Target, a PhoU domain-containing protein from Chloroflexota: MSEIALLRQQIEFELVAMRRGLTGLASGRARHDFIHASMSRIGTCQDHLAHHLGDNTATMMVCQIYIDTMEQVLPQE

Starting binder, a nanobody: DVQLQASGGGSVQAGGSLRLSCVASQNLSDFAIVGWYRQVPGSQRERVALIYKNGSALAGSVEGRFTISRDNAKNSIYLQMNNLKPEDSAVYYCRAVAGGSYWGQGTQVTVSS

The predicted pose of the binder on its target:
Amino acid sequence: MSEIALLRQQIEFELVAMRRGLTGLASGRARHDFIHASMSRIGTCQDHLAHHLGDNTATMMVCQIYIDTMEQVLPQE
Amino acid sequence: DVQLQASGGGSVQAGGSLRLSCVASQNLSDFAIVGWYRQVPGSQRERVALIYKNGSALAGSVEGRFTISRDNAKNSIYLQMNNLKPEDSAVYYCRAVAGGSYWGQGTQVTVSS
């Protein structure tokens, strides 16, 4: 699997985890810290993608993964 | 309920410029992604330009010619279109994404050679 494919997979993993984790956290600092940590890791992956592909392409990829992950009908459990 | 109102379309000669505007009924900070798509009859809507957090991205076909921006104080998203070509003719739609997507009505852009 290419380095680009691994970075895309990691971003998707973080977004899936964030979507699932938000349903399990009521509110408060734990939820806030979880969201911040997940978004920071996605940001790191995006920076690495940009190093390989340029800022424009990396941003477009992250947007598409976000849309595909967060707007999906929930997957079969 | 989010409403998006797109405007600024029209007819222009090739090489010309247009500026599209999209006004949202609530704060733009509520959306993770905002941007513009376009559609030619018989085709699916295609991405033109998106803003995500601290960055923006343009489709390859418009890179260097179009610029996307937003003004959070006016709840508005803009698309500056320069050096327009006949192939840019389409209905342009704004989109705002949070848990789901919200779409504007569209504004027609027609570029004649």

The site is helical, with greasy target residues such as M60, C63, Y66 and I67 beside the polar Q64 and E71. Numbering runs sequentially along each chain, without antibody conventions. All structures and binding effects here are computed, not measured. Mutations are in the binder, and each mutant is compared with the template, the best design so far.

## Mutant 1

Could I to Y at position 33, L to F at 50 and A to Y at 59 tighten the binder's hold? No, the predicted hold is far looser.

I33 (CDR1) and L50 (CDR2) cover the target around C63, while binder A59 only grazes target M60. The mutant has no reliable pose, perhaps because the rings crowd a close fit.

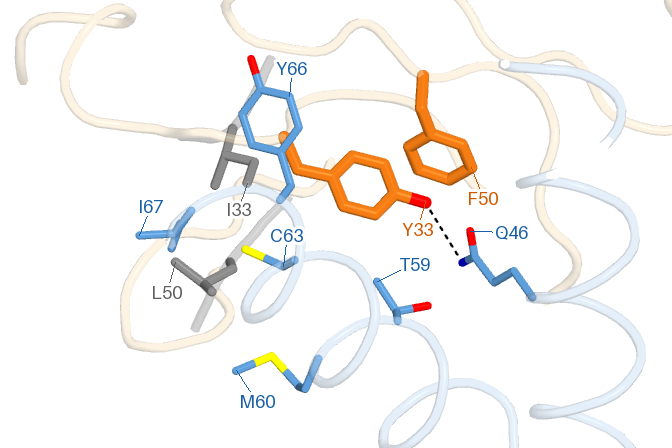
I to Y at 33 and L to F at 50 near target M60, C63 and I67, with old side chains gray, new ones orange and target residues blue. These views use one predicted model apiece and draw its polar contacts as dashes; the text follows the consensus of the predictions, so the two can differ.

## Mutant 2

Does Y to N at position 52 tighten or loosen the modelled complex? It loosens it greatly.

Y52, in CDR2, lies against target V62 and C63. With the small, polar asparagine, no dependable pose emerges, suggesting that this template relies on the ring.

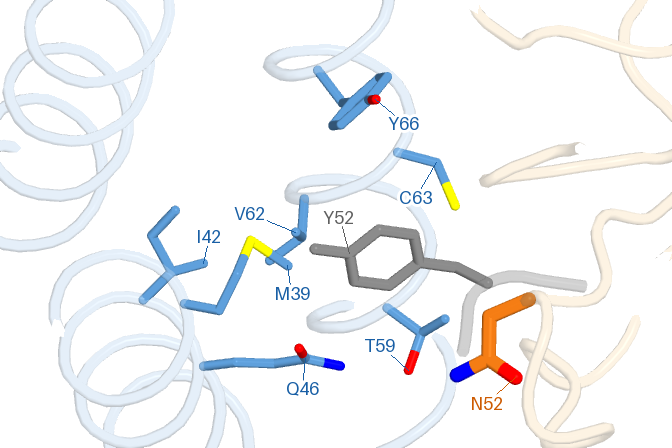
Y to N at 52, laid onto the earlier pose, near target V62 and C63.

## Mutant 3

Could A to S at position 57, L to S at 58 and V to I at 97 boost affinity? No, predicted binding drops sharply.

A57 rests on target N56, T59 and M60, L58's backbone hydrogen-bonds to that asparagine, and V97 (CDR3) touches target I67. The mutant's placement is uncertain, and no single mutation can be blamed.

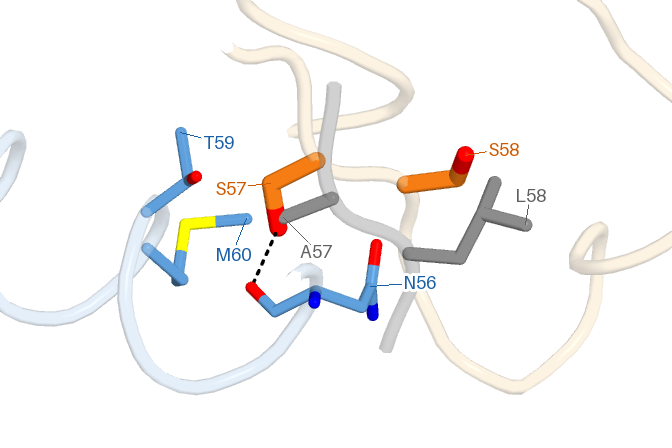
A to S at 57 and L to S at 58 near target N56, T59 and M60.

## Mutant 4

Could N to R at position 54, S to A at 56 and V to F at 97 give a tighter hold? Yes, the predicted hold is tighter, and this becomes the template.

Where N54 had no steady contact, R54 (CDR2) lies over target G43, forms a salt bridge with D47 and hydrogen-bonds through its backbone to Q46. Binder Y52 now also bonds to Q46. F97 reaches beyond target I67 to E71, while position 56 stays marginal. Charge pairing and broader packing may both help.

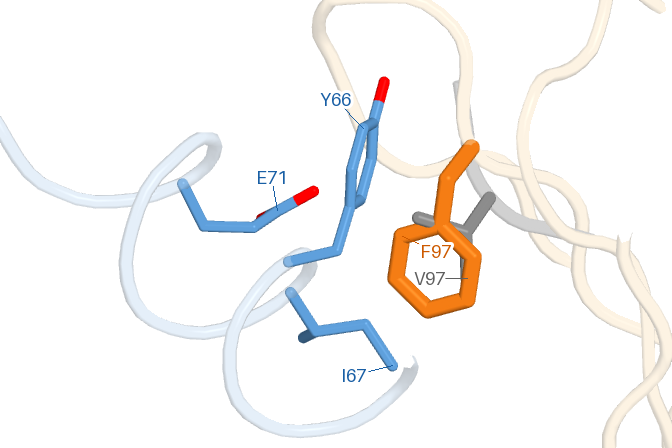
V to F at 97 near target Y66, I67 and E71.

## Mutant 5

Do R to Y at position 54, A to F at 57 and G to Y at 100 tighten or loosen the modelled complex? They loosen it.

Y54 gains contact with target M39 but gives up the D47 salt bridge, a plausible cost. The rings at binder positions 57 and 100 find no new partners.

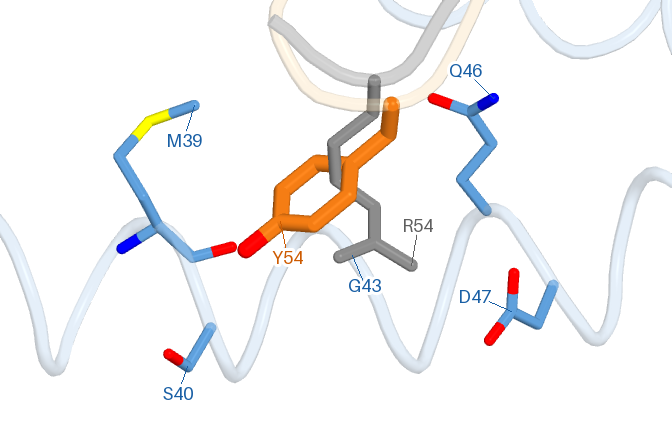
R to Y at 54 near target M39, G43 and D47.

## Mutant 6

Could Y to L at position 52, R to P at 54 and F to W at 97 raise affinity? No, predicted binding falls steeply.

The side chains that bond to target Q46 and D47 are gone, and a larger ring replaces the one on I67. With no trustworthy pose, the cause stays open.

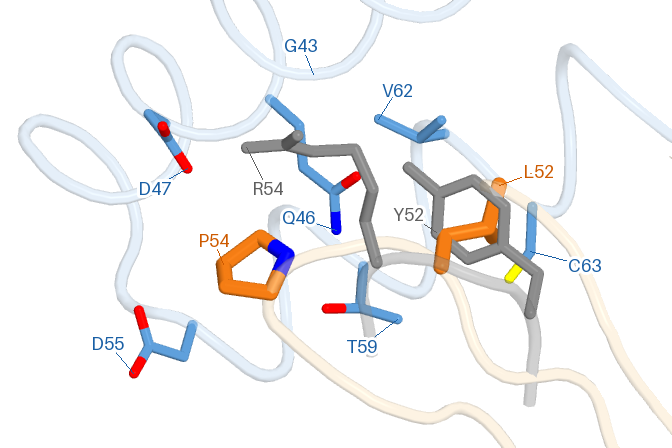
Y to L at 52 and R to P at 54 near target Q46, D47 and C63.

## Mutant 7

Could A to I at position 32 strengthen the hold? No, the predicted hold stays similar, and the template is unchanged.

Both side chains touch target Y66 from CDR1, so the extra bulk seems merely tolerated.

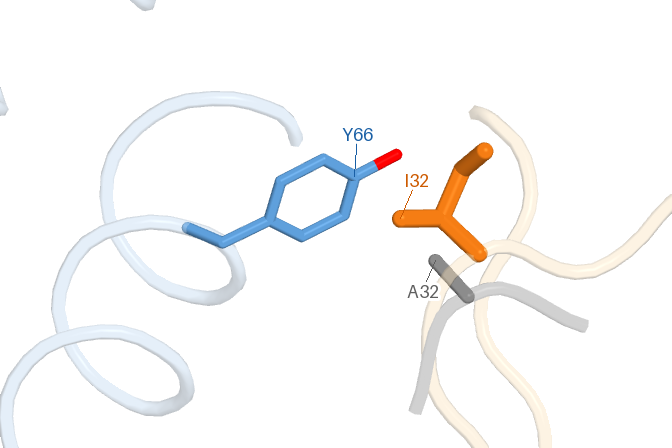
A to I at 32 beside target Y66.

## Mutant 8

Do A to T at position 32, L to N at 50 and S to G at 101 tighten or loosen the modelled complex? They loosen it.

T32 adds a hydrogen bond to target Y66. However, polar N50 loses the greasy target M60, and G101 (CDR3) loses the backbone bond to E71. These losses may outweigh the gain.

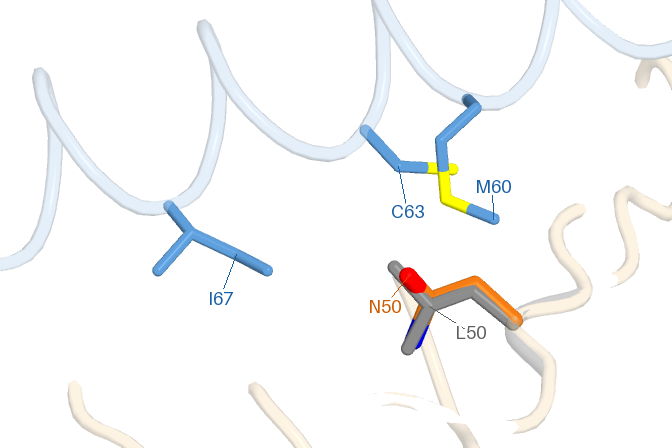
L to N at 50 near target M60, C63 and I67.

## Mutant 9

Could S to W at position 101 boost affinity? No, predicted binding is much weaker.

The serine's backbone bonds to target E71, whereas tryptophan makes no lasting contact. Its bulk may unsettle the loop.

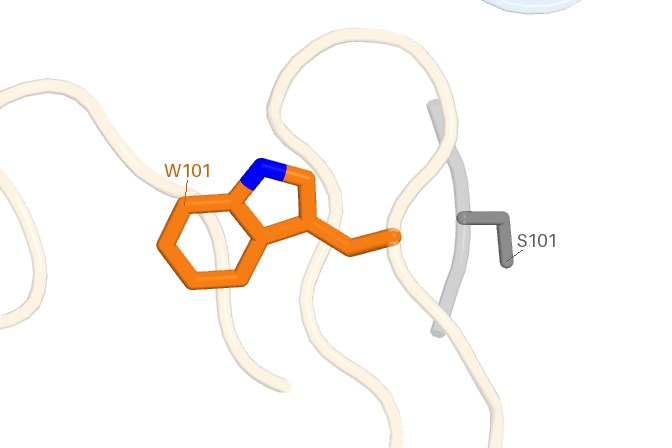
S to W at 101, with the old binder laid onto the new pose and no target residue close enough to draw.

## Mutant 10

Could L to E at position 50, Y to I at 52 and S to K at 101 tighten the hold? No, the predicted hold is far looser.

E50 loses target M60 and puts a charge by C63, probably a poor match. I52 gains target M39 but loses Q46 and T59. K101 touches target E71 without forming a salt bridge.

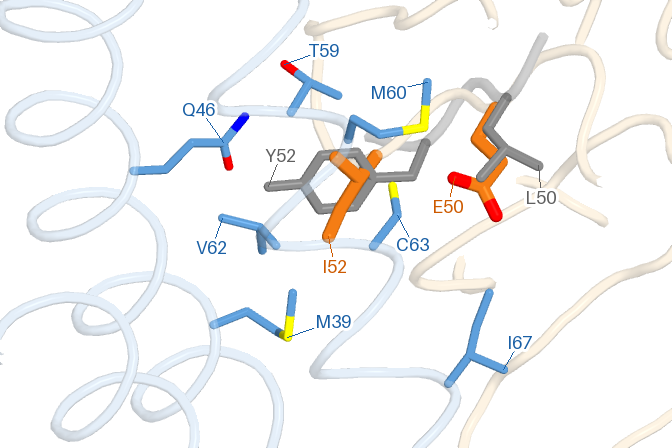
Y to I at 52 and L to E at 50 near target Q46, M60 and C63.

## Mutant 11

Do R to P at position 54, A to T at 57 and L to P at 58 tighten or loosen the modelled complex? They loosen it severely.

No convincing pose results. The charge facing target D47 is gone, and prolines may distort CDR2, including the backbone that meets target N56.

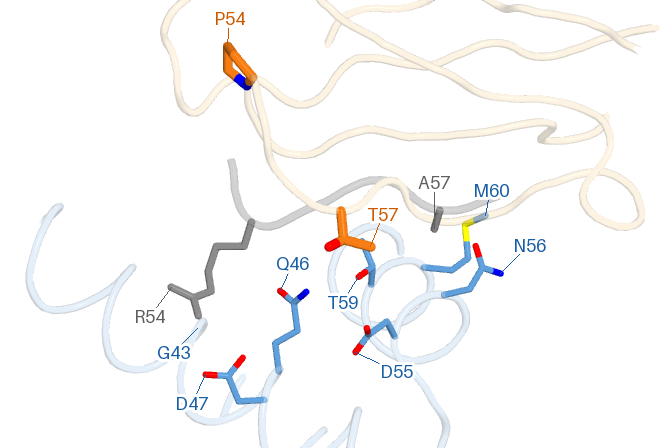
A to T at 57 and R to P at 54, laid onto the earlier pose, near target D47, N56 and M60.

## Mutant 12

Could R to D at position 54 improve affinity? No, predicted binding weakens.

Aspartate loses the arginine's contacts, and binder Y52 loses its bond to target Q46. This lone mutation suggests that target D47 favors a positive neighbor over another acid.

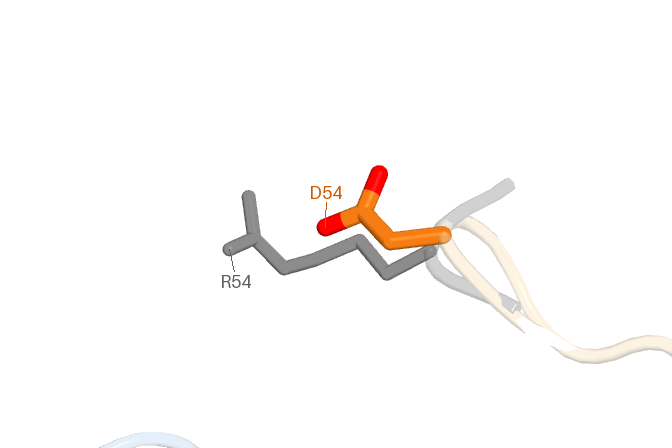
R to D at 54, with the old binder laid onto the new pose and no target residue close enough to draw.

## Mutant 13

Could A to I at position 32, Y to N at 52 and G to W at 99 give a tighter hold? Yes, the predicted hold tightens, making this the template.

G99, in CDR3, had no steady contact, but W99 settles against the hydrophobic target residues M18, L22, I35 and M70. I32 adds target M39, and N52 packs less than tyrosine but still bonds to Q46.

W99 is the likeliest contributor, though it is never tested alone. Asparagine fared badly in mutant 2, so the newer contacts may make the ring at 52 dispensable.

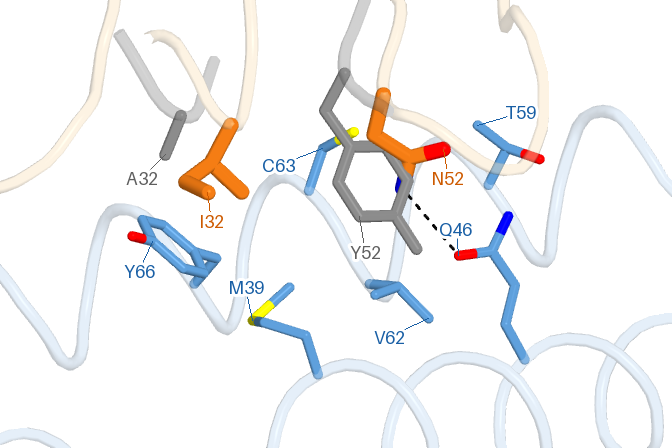
Y to N at 52 and A to I at 32 near target M39, Q46, C63 and Y66.

## Mutant 14

Do R to D at position 54, A to N at 56 and R to N at 95 tighten or loosen the modelled complex? They loosen it greatly.

Binder A56 hardly touches the target, but R54 and R95 (CDR3) pair with target D47 and E71. Removing both charges may explain why no reliable pose remains.

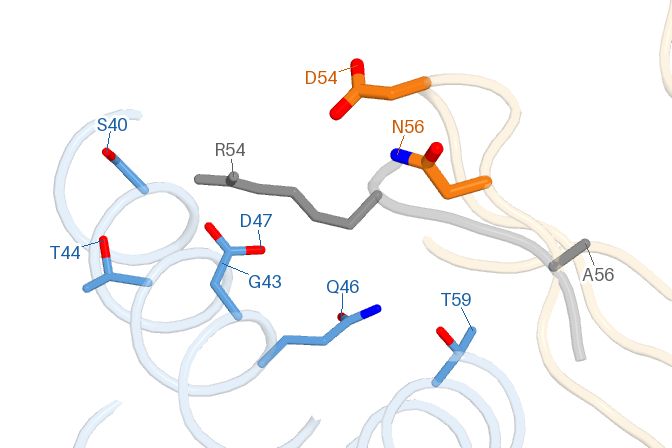
R to D at 54 and A to N at 56, laid onto the earlier pose, near target Q46, D47 and T59.

## Mutant 15

Could A to R at position 98 boost affinity? Yes, predicted binding improves, and the mutant becomes the template.

This CDR3 residue makes the same backbone hydrogen bond to target Y66 before and after, so the contacts do not explain the gain.

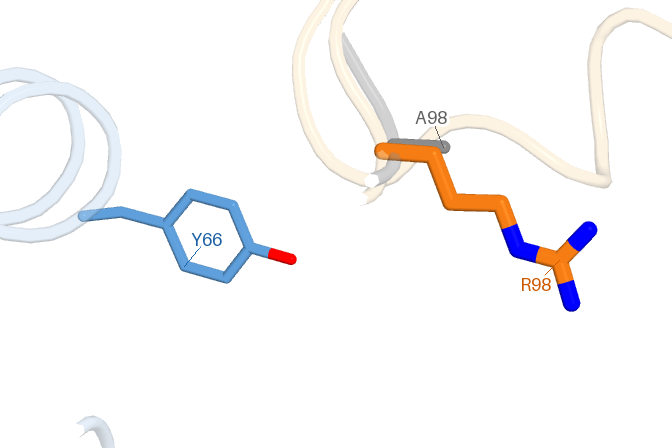
A to R at 98 beside target Y66.

## Mutant 16

Could R to S at position 54, A to G at 57 and L to S at 58 firm up the hold? No, the predicted hold is far looser.

S58 still bonds to target N56, but S54 and G57 lose steady contact. They are probably too short to reach target D47 and M60, respectively.

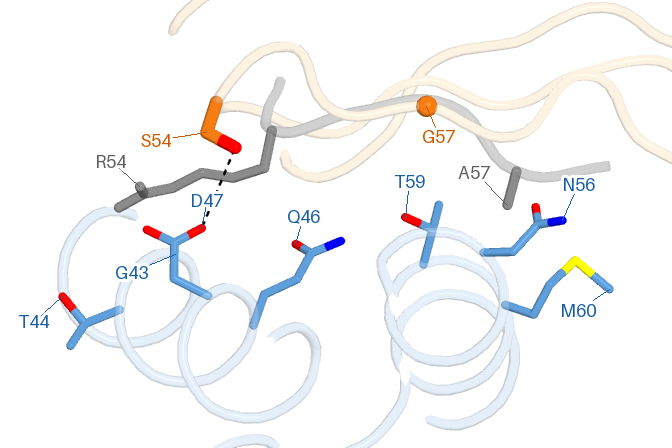
R to S at 54 and A to G at 57 near target D47, N56 and M60.

## Mutant 17

Does I to G at position 33 tighten or loosen the modelled complex? It loosens it.

Glycine gives up isoleucine's packing on target C63, Y66 and I67. Binder F97 gains target C63 and loses E71, apparently without making up the difference.

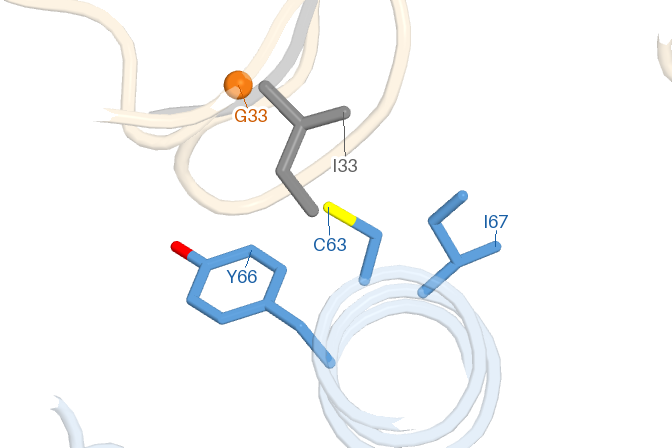
I to G at 33 near target C63, Y66 and I67.

## What the target wants

The best design is mutant 15, predicted to bind far better than the start: DVQLQASGGGSVQAGGSLRLSCVASQNLSDFIIVGWYRQVPGSQRERVALINKRGAALAGSVEGRFTISRDNAKNSIYLQMNNLKPEDSAVYYCRAFRWGSYWGQGTQVTVSS

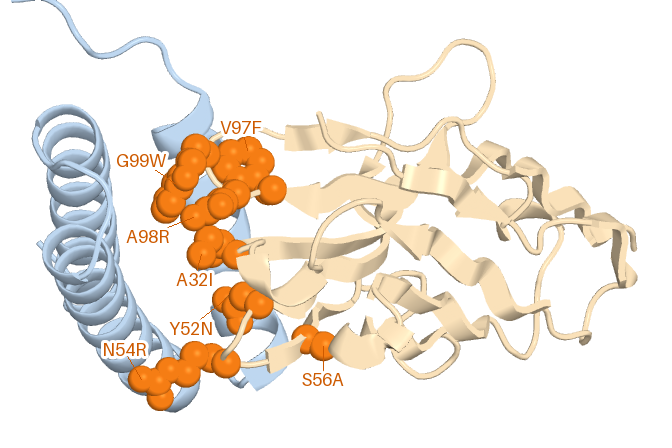
The final complex, with the target pale blue, the binder pale orange and side chains that differ from the start as orange spheres.

The predictions favor a hydrophobic center, with binder I33, L50 and F97 covering target M60, C63, Y66 and I67, and W99 extending onto L22, I35 and M70. Around it, they favor arginines at binder positions 54 and 95, facing target D47 and E71, and a hydrogen-bonding side chain at 52 for target Q46. Small residues appear to suit binder positions 57 and 101, and arginine is preferred at 98 for unclear reasons.

They argue against an acid at 54, glycine at 33 and tryptophan at 101. Polar residues at 50 and prolines in CDR2 also look unfavorable, though these are tested only alongside other mutations.